# Tuning a minibinder against a cyanobacterial HEPN protein

The target is a HEPN domain-containing protein from Cyanophyceae.

Target sequence: MNDLSEARSLLNAANRDLRAMSGMTDSQVFADEIFGFHGQQTAEKALKAWISALGEVFPFTHDVAALLRIIEAKGYDVSSFWELAAFNDFAVRLRYAELENDVEPLDREQSIAMAQAIYQHVDNFISGQVSS

Starting binder sequence: SDEFDFSDEEVVEFYRAVDPDGDYSDEEIVEAWRIYLEFIDSFAENDGNMTPEDREDWKKVSKIWGPVFGLYLNQ

Folding the sequences together gives this model.
């Protein structure tokens, strides 16, 4: 199996979610639930692409923190990316449609920046694997 | 892209978690979600801008999924 081919396919899929969420700046049109859903999809797909590029098999999970732990266990620095796990709350929220009183409204600019950061990091990682 | 999306069963579970007694059939819920995914693909390809077709698709999606999403196009 070509791990880099799977990694690029996943990262391309992540980029679609990233571009979509980046356009969801109007909360009157796109509520936090849908915005956060696409943030979660961006993070999940980018992290699965990273795991595939490492030659590992990712689990079938939506849990961003679990995916980060797999990468950390392989010796990679994920310290900048733990805040991505906040998107898990929106995947759960969309599925169960419950508002928790202690959950703050999303900062969309910051959320887009975090999603862009993981996308760019994984894109750089995959590109480095090809050139070596 | 389709291989990483939610199954029809998961889509219905999303909807019914919010609107368990809603008037739409499972088939209508799933079809509206498929239109939403087509909308998202087009929206992404246009750098987060809605084409005229996207606005029509959003109206169709909002008819069924609006109560679940809490979304209104022209508030």
């Amino acid at each position: 199996m070509n791990d880099l081919s799977e990694a690029r396919s996943l990262l391309n899929a992540a980029n679609r979610d990233l571009r979509a969420m980046s356009g969801m700046t109007d909360s009157q049109v796109f509520a936090d639930e849908i915005f956060g859903f696409h943030g979660q999809q961006t993070a999940e797909k980018a992290l699965k692409a990273w795991i595939s590029a490492l030659g590992e098999v990712f689990p079938f999970t939506h849990d961003v923190a679990a995916l980060l732990r797999i990468i950390e266990a392989k010796g990679y620095d994920v310290s900048s990316f733990w805040e991505l796990a906040a998107f898990n709350d929106f995947a759960v929220r969309l599925r169960y449609a419950e508002l928790e009183n202690d959950v703050e409204p999303l900062d969309r600019e910051q959320s887009i920046a975090m999603a862009q950061a993981i996308y760019q990091h994984v894109d750089n990682f995959i590109s480095g694997q090809v050139s070596s | 892209s389709d291989e990483f999306d939610f199954s029809d069963e998961e889509v219905v579970e999303f909807y019914r978690a919010v609107d368990p007694d809603g008037d739409y059939s499972d088939e209508e819920i799933v079809e509206a979600w498929r239109i939403y995914l087509e909308f998202i693909d087009s929206f992404a390809e246009n750098d987060g801008n809605m084409t005229p077709e996207d606005r029509e698709d959003w109206k169709k999606v909002s008819k069924i999924w609006g109560p679940v999403f809490g979304l209104y196009l022209n508030q």

Every structure and binding outcome described here is a computational prediction, not a measurement.

## 1. E3W, F4R and I40V

The starting binder is the first reference. Its Glu3 has no lasting target contact, Phe4 rests on target Leu10, and Ile40 lies against target Ala20 and His38. Computed binding is essentially unchanged, so the reference stays.

The binder repositions, with Trp3 against target Phe37, His38 and Gln41, and Asp2 paired with target Lys45. However, Arg4 nears the like-charged target Arg16, and the smaller Val40 only grazes its partners. Gains and losses may cancel.

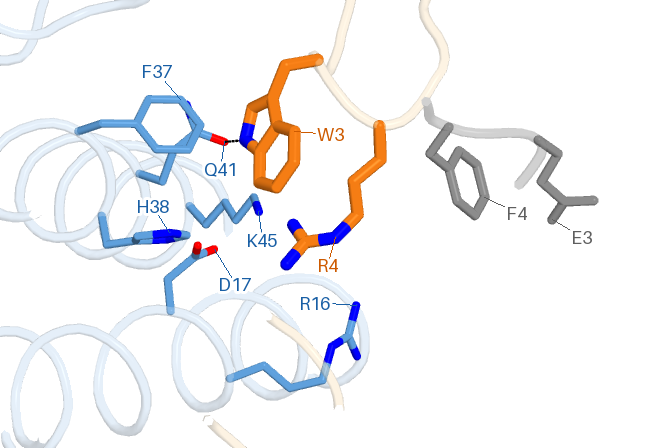
E3W and F4R near target Arg16, Phe37, His38 and Gln41, with the old binder overlaid on the new pose, old side chains gray, new ones orange and target residues blue. Throughout, dashed lines are the polar contacts of just the one model drawn; the text counts only contacts that most of the models share.

## 2. D2H, W65L and L71K

Binder Asp2 and Trp65 have no regular partners on the target, while Leu71 lies against target Phe30 and Ala31. Predicted affinity rises, and this variant becomes the reference.

His2 brushes target Arg16, Lys71 brushes target Val29, and Leu65 stays off the interface. Binder Ser1 gains a backbone hydrogen bond to target Arg16, and binder Asp5 forms a salt bridge with target Lys45, though close to the like-charged target Asp17. A better-anchored N-terminus may explain the gain, but no single change can be credited.

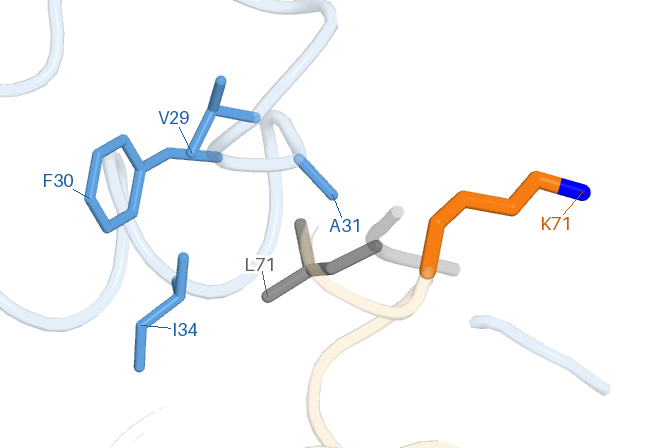
L71K beside target Val29, Phe30, Ala31 and Ile34.

## 3. E3N and V68I

Binder Glu3 lightly touches target Ser9, and Val68 grazes target Glu33 and Leu94. The variant underperforms in silico.

Asn3 skims target Asp17, Gln41 and Lys45, while Ile68 keeps only faint contact with Leu94. The binder's Ser1 hydrogen bond and Asp5 salt bridge both disappear, suggesting that the N-terminal loop is easily disturbed.

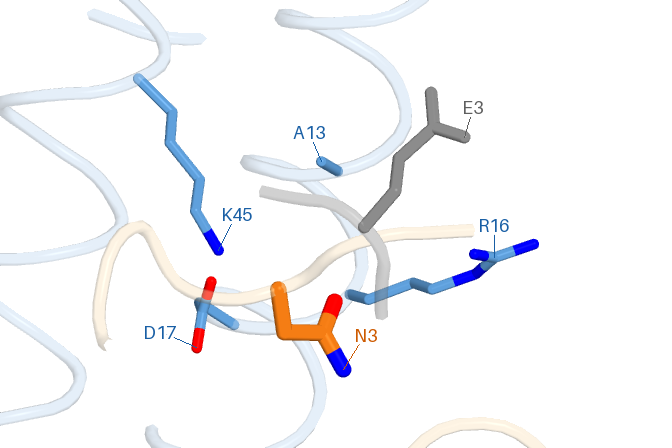
E3N near target Ala13, Arg16, Asp17 and Lys45, with the old binder overlaid on the new pose.

## 4. E13D and E45Q

Binder Glu13 makes no consistent target contact, and Glu45 sits at the edge of target Arg19. Computed binding goes down.

The new residues have much the same contacts, but the binder moves. Its Trp58 gains a hydrogen bond to the backbone of target Val29, while Ser1 loses target Arg16 and Phe4 loses target Ser9. Removing a negative charge near Arg19 may hurt, as may aspartate's poorer fit in a helix.

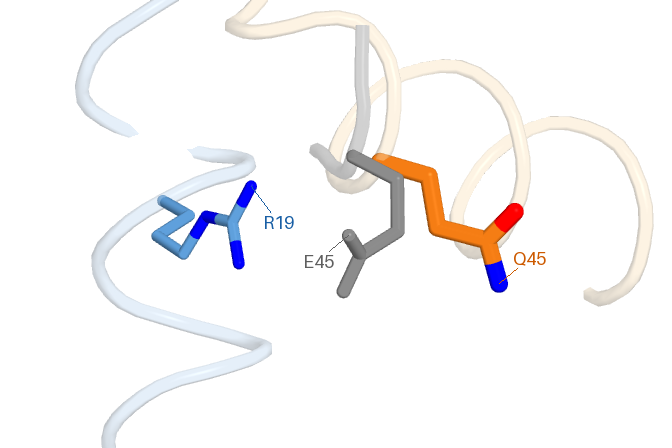
E45Q next to target Arg19.

## 5. A44L and F69Q

Binder Ala44 touches target Arg19 and hydrogen-bonds to it through the backbone. Binder Phe69 lies against target Ile34 and Leu94. Predicted affinity falls.

Leu44 keeps the bond and also reaches target Arg16 and Ala20, while Gln69 exchanges its old partners for target Phe37. In the altered pose, binder Phe4 leaves target Ser9 and Leu10. Losing a nonpolar ring at 69 plausibly outweighs the added contact at 44.

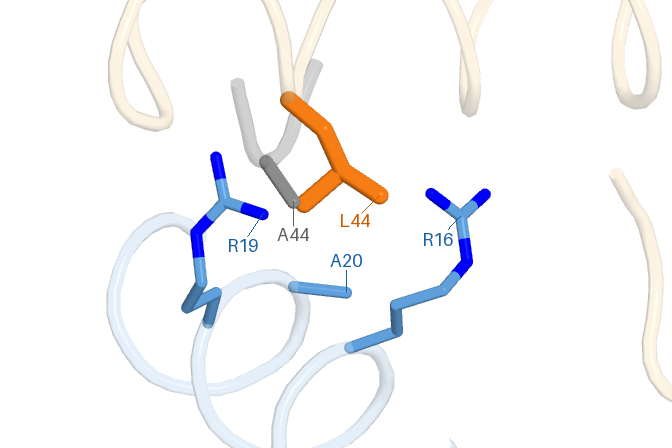
A44L among target Arg16, Arg19 and Ala20.

## 6. F4R and E45M

In the reference, binder Phe4 sits against target Ser9, Leu10 and Lys45, and Glu45 grazes target Arg19. This pair underperforms in silico.

Arg4 retains only a light touch on Leu10, Met45 still grazes Arg19, and the binder's Ser1 hydrogen bond is lost. Both changes make the binder more positive near basic target residues, a possible cost, although F4R was tolerated alongside other changes in variant 1.

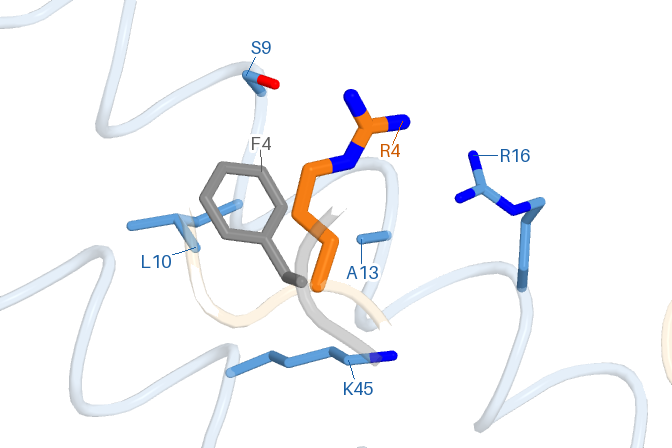
F4R near target Ser9, Leu10, Arg16 and Lys45.

## 7. E10K, E45R and F69G

Binder Glu10 hydrogen-bonds to target His62, Glu45 borders target Arg19, and Phe69 covers target Ile34 and Leu94. Computed binding goes down sharply.

No reliable pose emerges, so the new contacts are unknown. The charge reversals could each disrupt a favorable pairing, and glycine both removes a hydrophobic side chain and tends to destabilize helices.

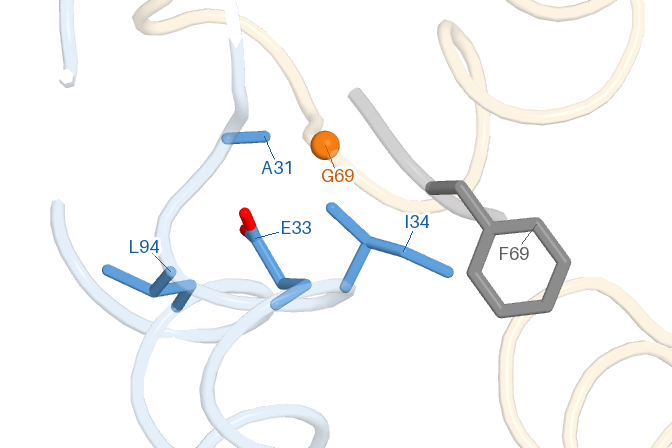
F69G with target Ala31, Glu33, Ile34 and Leu94.

## 8. F14W and F69Y

Binder Phe14 and Phe69 both touch target Leu94, and Phe69 also meets target Ile34. Predicted affinity falls with these larger aromatics.

Trp14 keeps Leu94, but Tyr69 holds only Ile34. The binder resettles, its Phe4 moving from target Ser9 and Leu10 to Phe37 and Gln41. This patch may have little room for extra bulk or a hydroxyl.

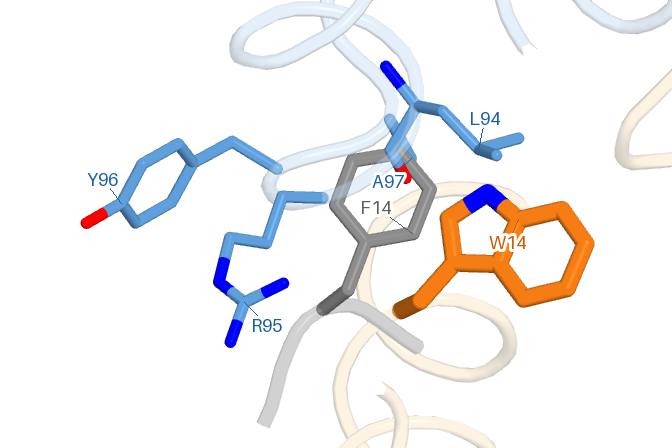
F14W beside target Leu94, Arg95, Tyr96 and Ala97.

## 9. P67D

Pro67, in the binder's third helix, has no persistent contact with the target. The variant underperforms in silico.

Asp67 has none either, yet the binder moves, and its Ser1 and Phe4 lose target Arg16 and Ser9, respectively. Direct contacts do not explain this; proline may help shape the helix.

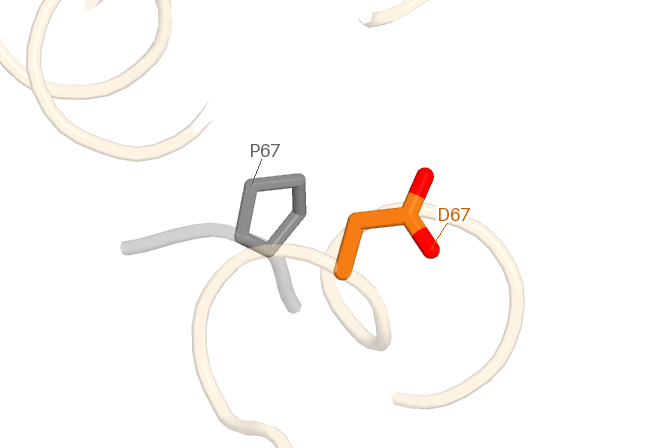
P67D, with no target residue close enough to draw.

## 10. E3P, F14L and Y15F

Binder Glu3 brushes target Ser9, Phe14 leans on target Leu94, and Tyr15 is off the interface. Computed binding goes down.

The complex is too uncertain to read contacts from. Proline could constrain the N-terminal loop, or the trimmed side chains could loosen the first helix, but both ideas are speculative.

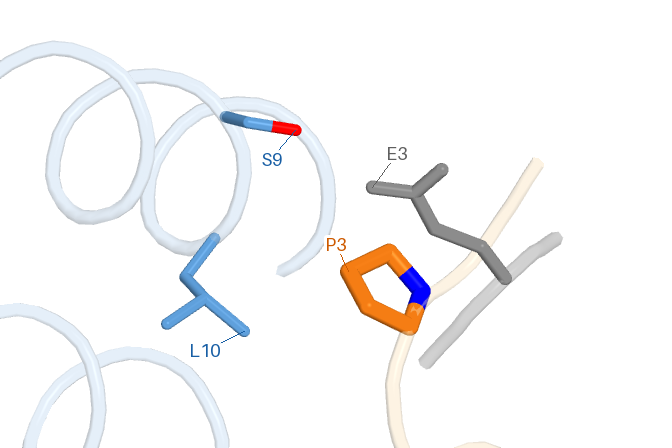
E3P near target Ser9 and Leu10.

## 11. I40L and K71R

Binder Ile40 fits against target Ala20 and His38, while Lys71 just reaches target Val29. Though both changes are conservative, predicted affinity falls.

Leu40 keeps His38 but loses Ala20, and Arg71 makes no lasting contact. The binder slides, taking its Phe4 from target Ser9 and Leu10 to Asp17 and His38. Branching near the backbone, which isoleucine shares with the valine of variant 1, may suit position 40.

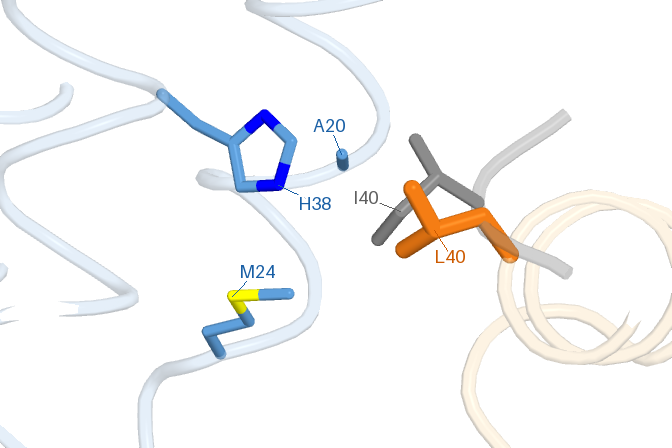
I40L among target Ala20, Met24 and His38.

## 12. F69L

Binder Phe69, which spans target Ile34 and Leu94, now changes alone. It is replaced by leucine, and the variant underperforms in silico.

Leu69 reaches only Ile34, and the binder's Ser1 hydrogen bond also goes. Hydrophobicity alone seems insufficient. Together with the glutamine, glycine and tyrosine variants, this suggests a preference for phenylalanine's flat, wholly nonpolar ring.

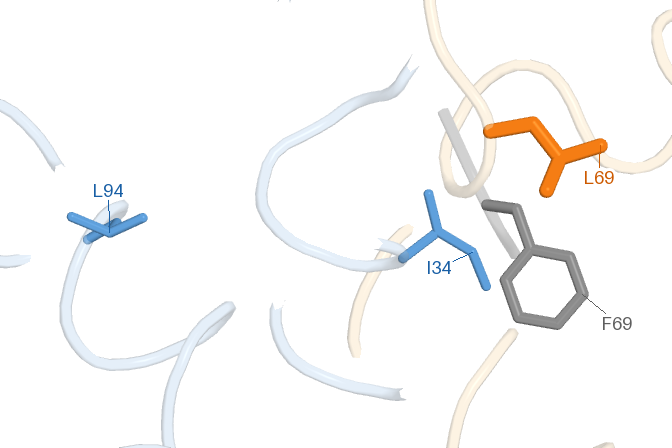
F69L beside target Ile34 and Leu94.

## 13. H2W and F43Y

Binder His2 grazes target Arg16, and Phe43 nestles among target Ala20, Gly23, Met24 and Phe30. Computed binding goes down.

Trp2 spreads over target Arg16, Asp17 and His38, but binder Ser1 loses its hydrogen bond. Tyr43 keeps only Gly23 and Phe30. Its hydroxyl may fit poorly in this nonpolar hollow, though either change could be responsible.

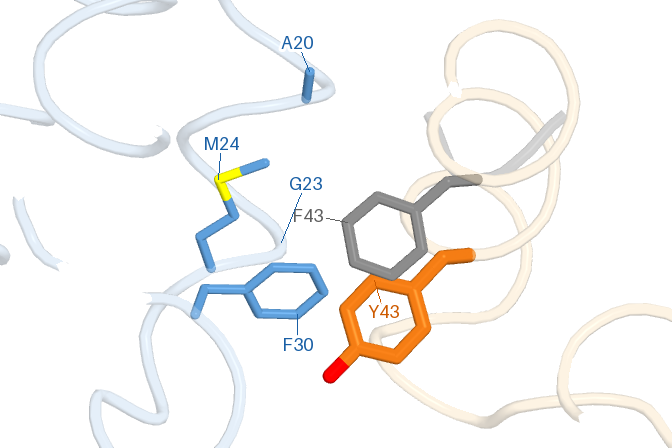
F43Y among target Ala20, Gly23, Met24 and Phe30.

## 14. A17V, Y36F and V68L

Binder Ala17 skims target Tyr96, and Val68 skims target Glu33 and Leu94. Binder Tyr36 lies against target Ile34 and His38 and hydrogen-bonds to the histidine. Predicted affinity falls steeply.

The binder cannot be placed with confidence. Phenylalanine lacks the hydroxyl to bond with His38, making Y36F a natural suspect, but the added bulk at 17 and 68 could also matter.

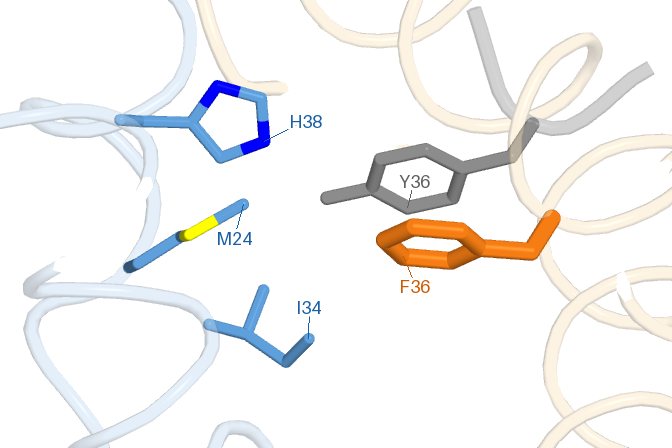
Y36F with target Met24, Ile34 and His38.

## 15. E45L

Binder Glu45 has only marginal contact with target Arg19. On its own, this change makes computed binding go down.

Leu45 is just as marginal, but the binder moves and its Phe4 leaves target Ser9 and Leu10. Every variant that removes this negative charge fares worse, consistent with an attraction to Arg19 that needs no tight contact.

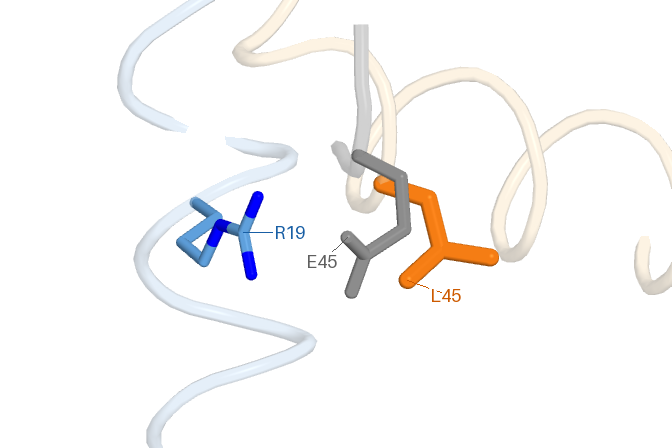
E45L next to target Arg19.

## 16. E10Q

Binder Glu10 hydrogen-bonds to target His62, and glutamine offers a similar shape without the charge. The variant underperforms in silico.

Gln10 fails to hold His62 and the binder shifts, losing the Ser1 bond and the usual seat of Phe4, although its Trp58 bonds to the backbone of target Val29. The carboxylate is probably the better partner for this histidine.

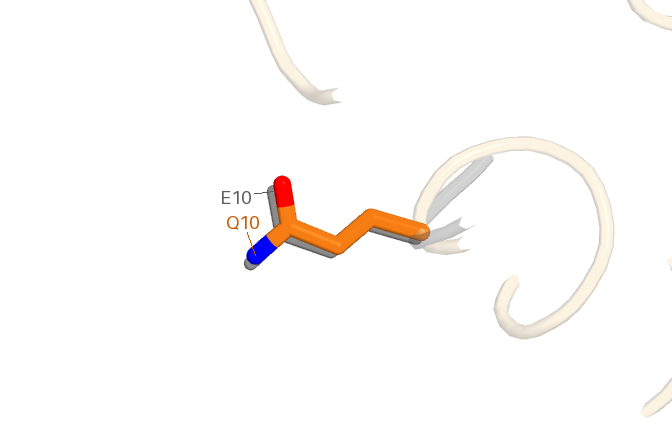
E10Q, with the old binder overlaid on the new pose and no target residue near enough to draw.

## 17. V18I and W58Y

Binder Val18 lightly touches target Leu94 and Arg95, and Trp58 rests on target Phe30. Predicted affinity rises markedly, making this variant the reference.

Ile18 only grazes Leu94. Tyr58 keeps Phe30 and hydrogen-bonds to the backbone of target Val29, while binder Ala44 gains contact with target Arg16. Trp58 made a similar bond in variants 4 and 16 without an overall gain, so the smaller ring's fit may matter more. A contribution from Ile18 cannot be excluded.

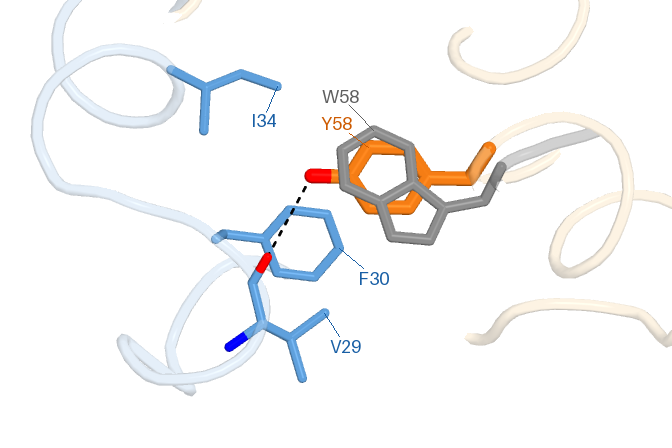
W58Y beside target Val29, Phe30 and Ile34.

## 18. F6P

Phe6, in the binder's N-terminal loop, lies against target Phe37 and His62. The variant outperforms the reference in silico and replaces it.

Pro6 keeps Phe37 and adds target Gln41. Binder Glu10 and Phe14 now press against target His62, and binder Leu73 meets target Glu33. Proline probably stiffens the loop while freeing room around His62.

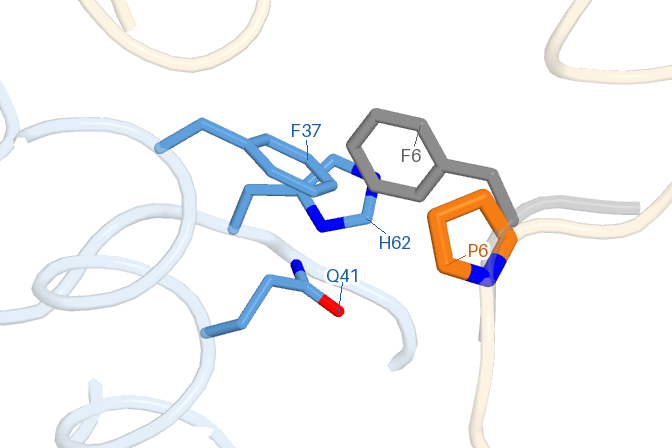
F6P near target Phe37, Gln41 and His62.

## What the target wants from a binder

The best design is variant 18, which carries D2H, F6P, V18I, W58Y, W65L and L71K. It far outperforms the start in silico, with a confidently predicted interface.

Final binder sequence: SHEFDPSDEEVVEFYRAIDPDGDYSDEEIVEAWRIYLEFIDSFAENDGNMTPEDREDYKKVSKILGPVFGKYLNQ

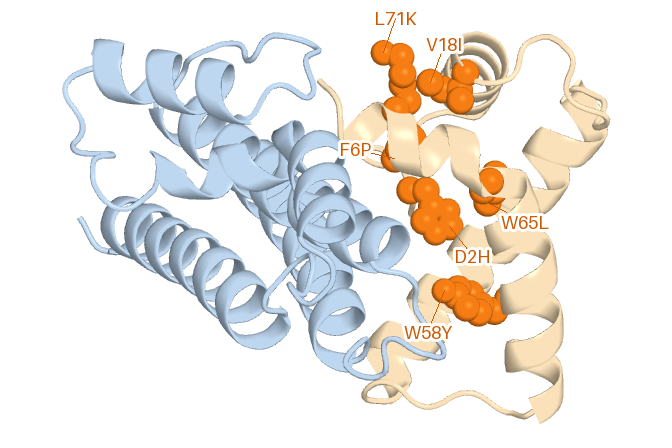
The whole final complex, with the target pale blue, the binder pale orange and side chains that differ from the start as orange spheres.

The predictions favor well-fitted nonpolar side chains over the target's hydrophobic patches. Binder Phe43 covers target Ala20, Gly23, Met24 and Phe30, with Ile40 alongside on Ala20 and His38. Binder Tyr58 meets target Val29, Phe30 and Ile34, and Phe69 ends up on Ile34 and Phe37. In the binder's N-terminal loop, Phe4 rests on target Leu10 and a compact Pro6 on target Phe37.

They also favor hydrogen-bond partners for the target's histidines: binder Tyr36 for His38 and Glu10 for His62. Acidic residues suit the target's basic ones, with binder Asp5 bridging to Arg16 and Lys45, Asp41 to Arg16, and Asp47 to Arg19. Binder Leu73 and Gln75 add backbone hydrogen bonds to target Phe90 and Asn88. These aspartates and tail residues were never varied, so their roles are inferred from the model.

Single changes give the clearest warnings: the predictions disfavor removing the charge at binder positions 10 or 45, shrinking Phe69 to leucine, or swapping Pro67 for aspartate. Combined changes also argue for caution in stripping the hydroxyl from binder Tyr36, adding one to Phe43, or introducing bulk that gains local contact while unseating the rest of the binder.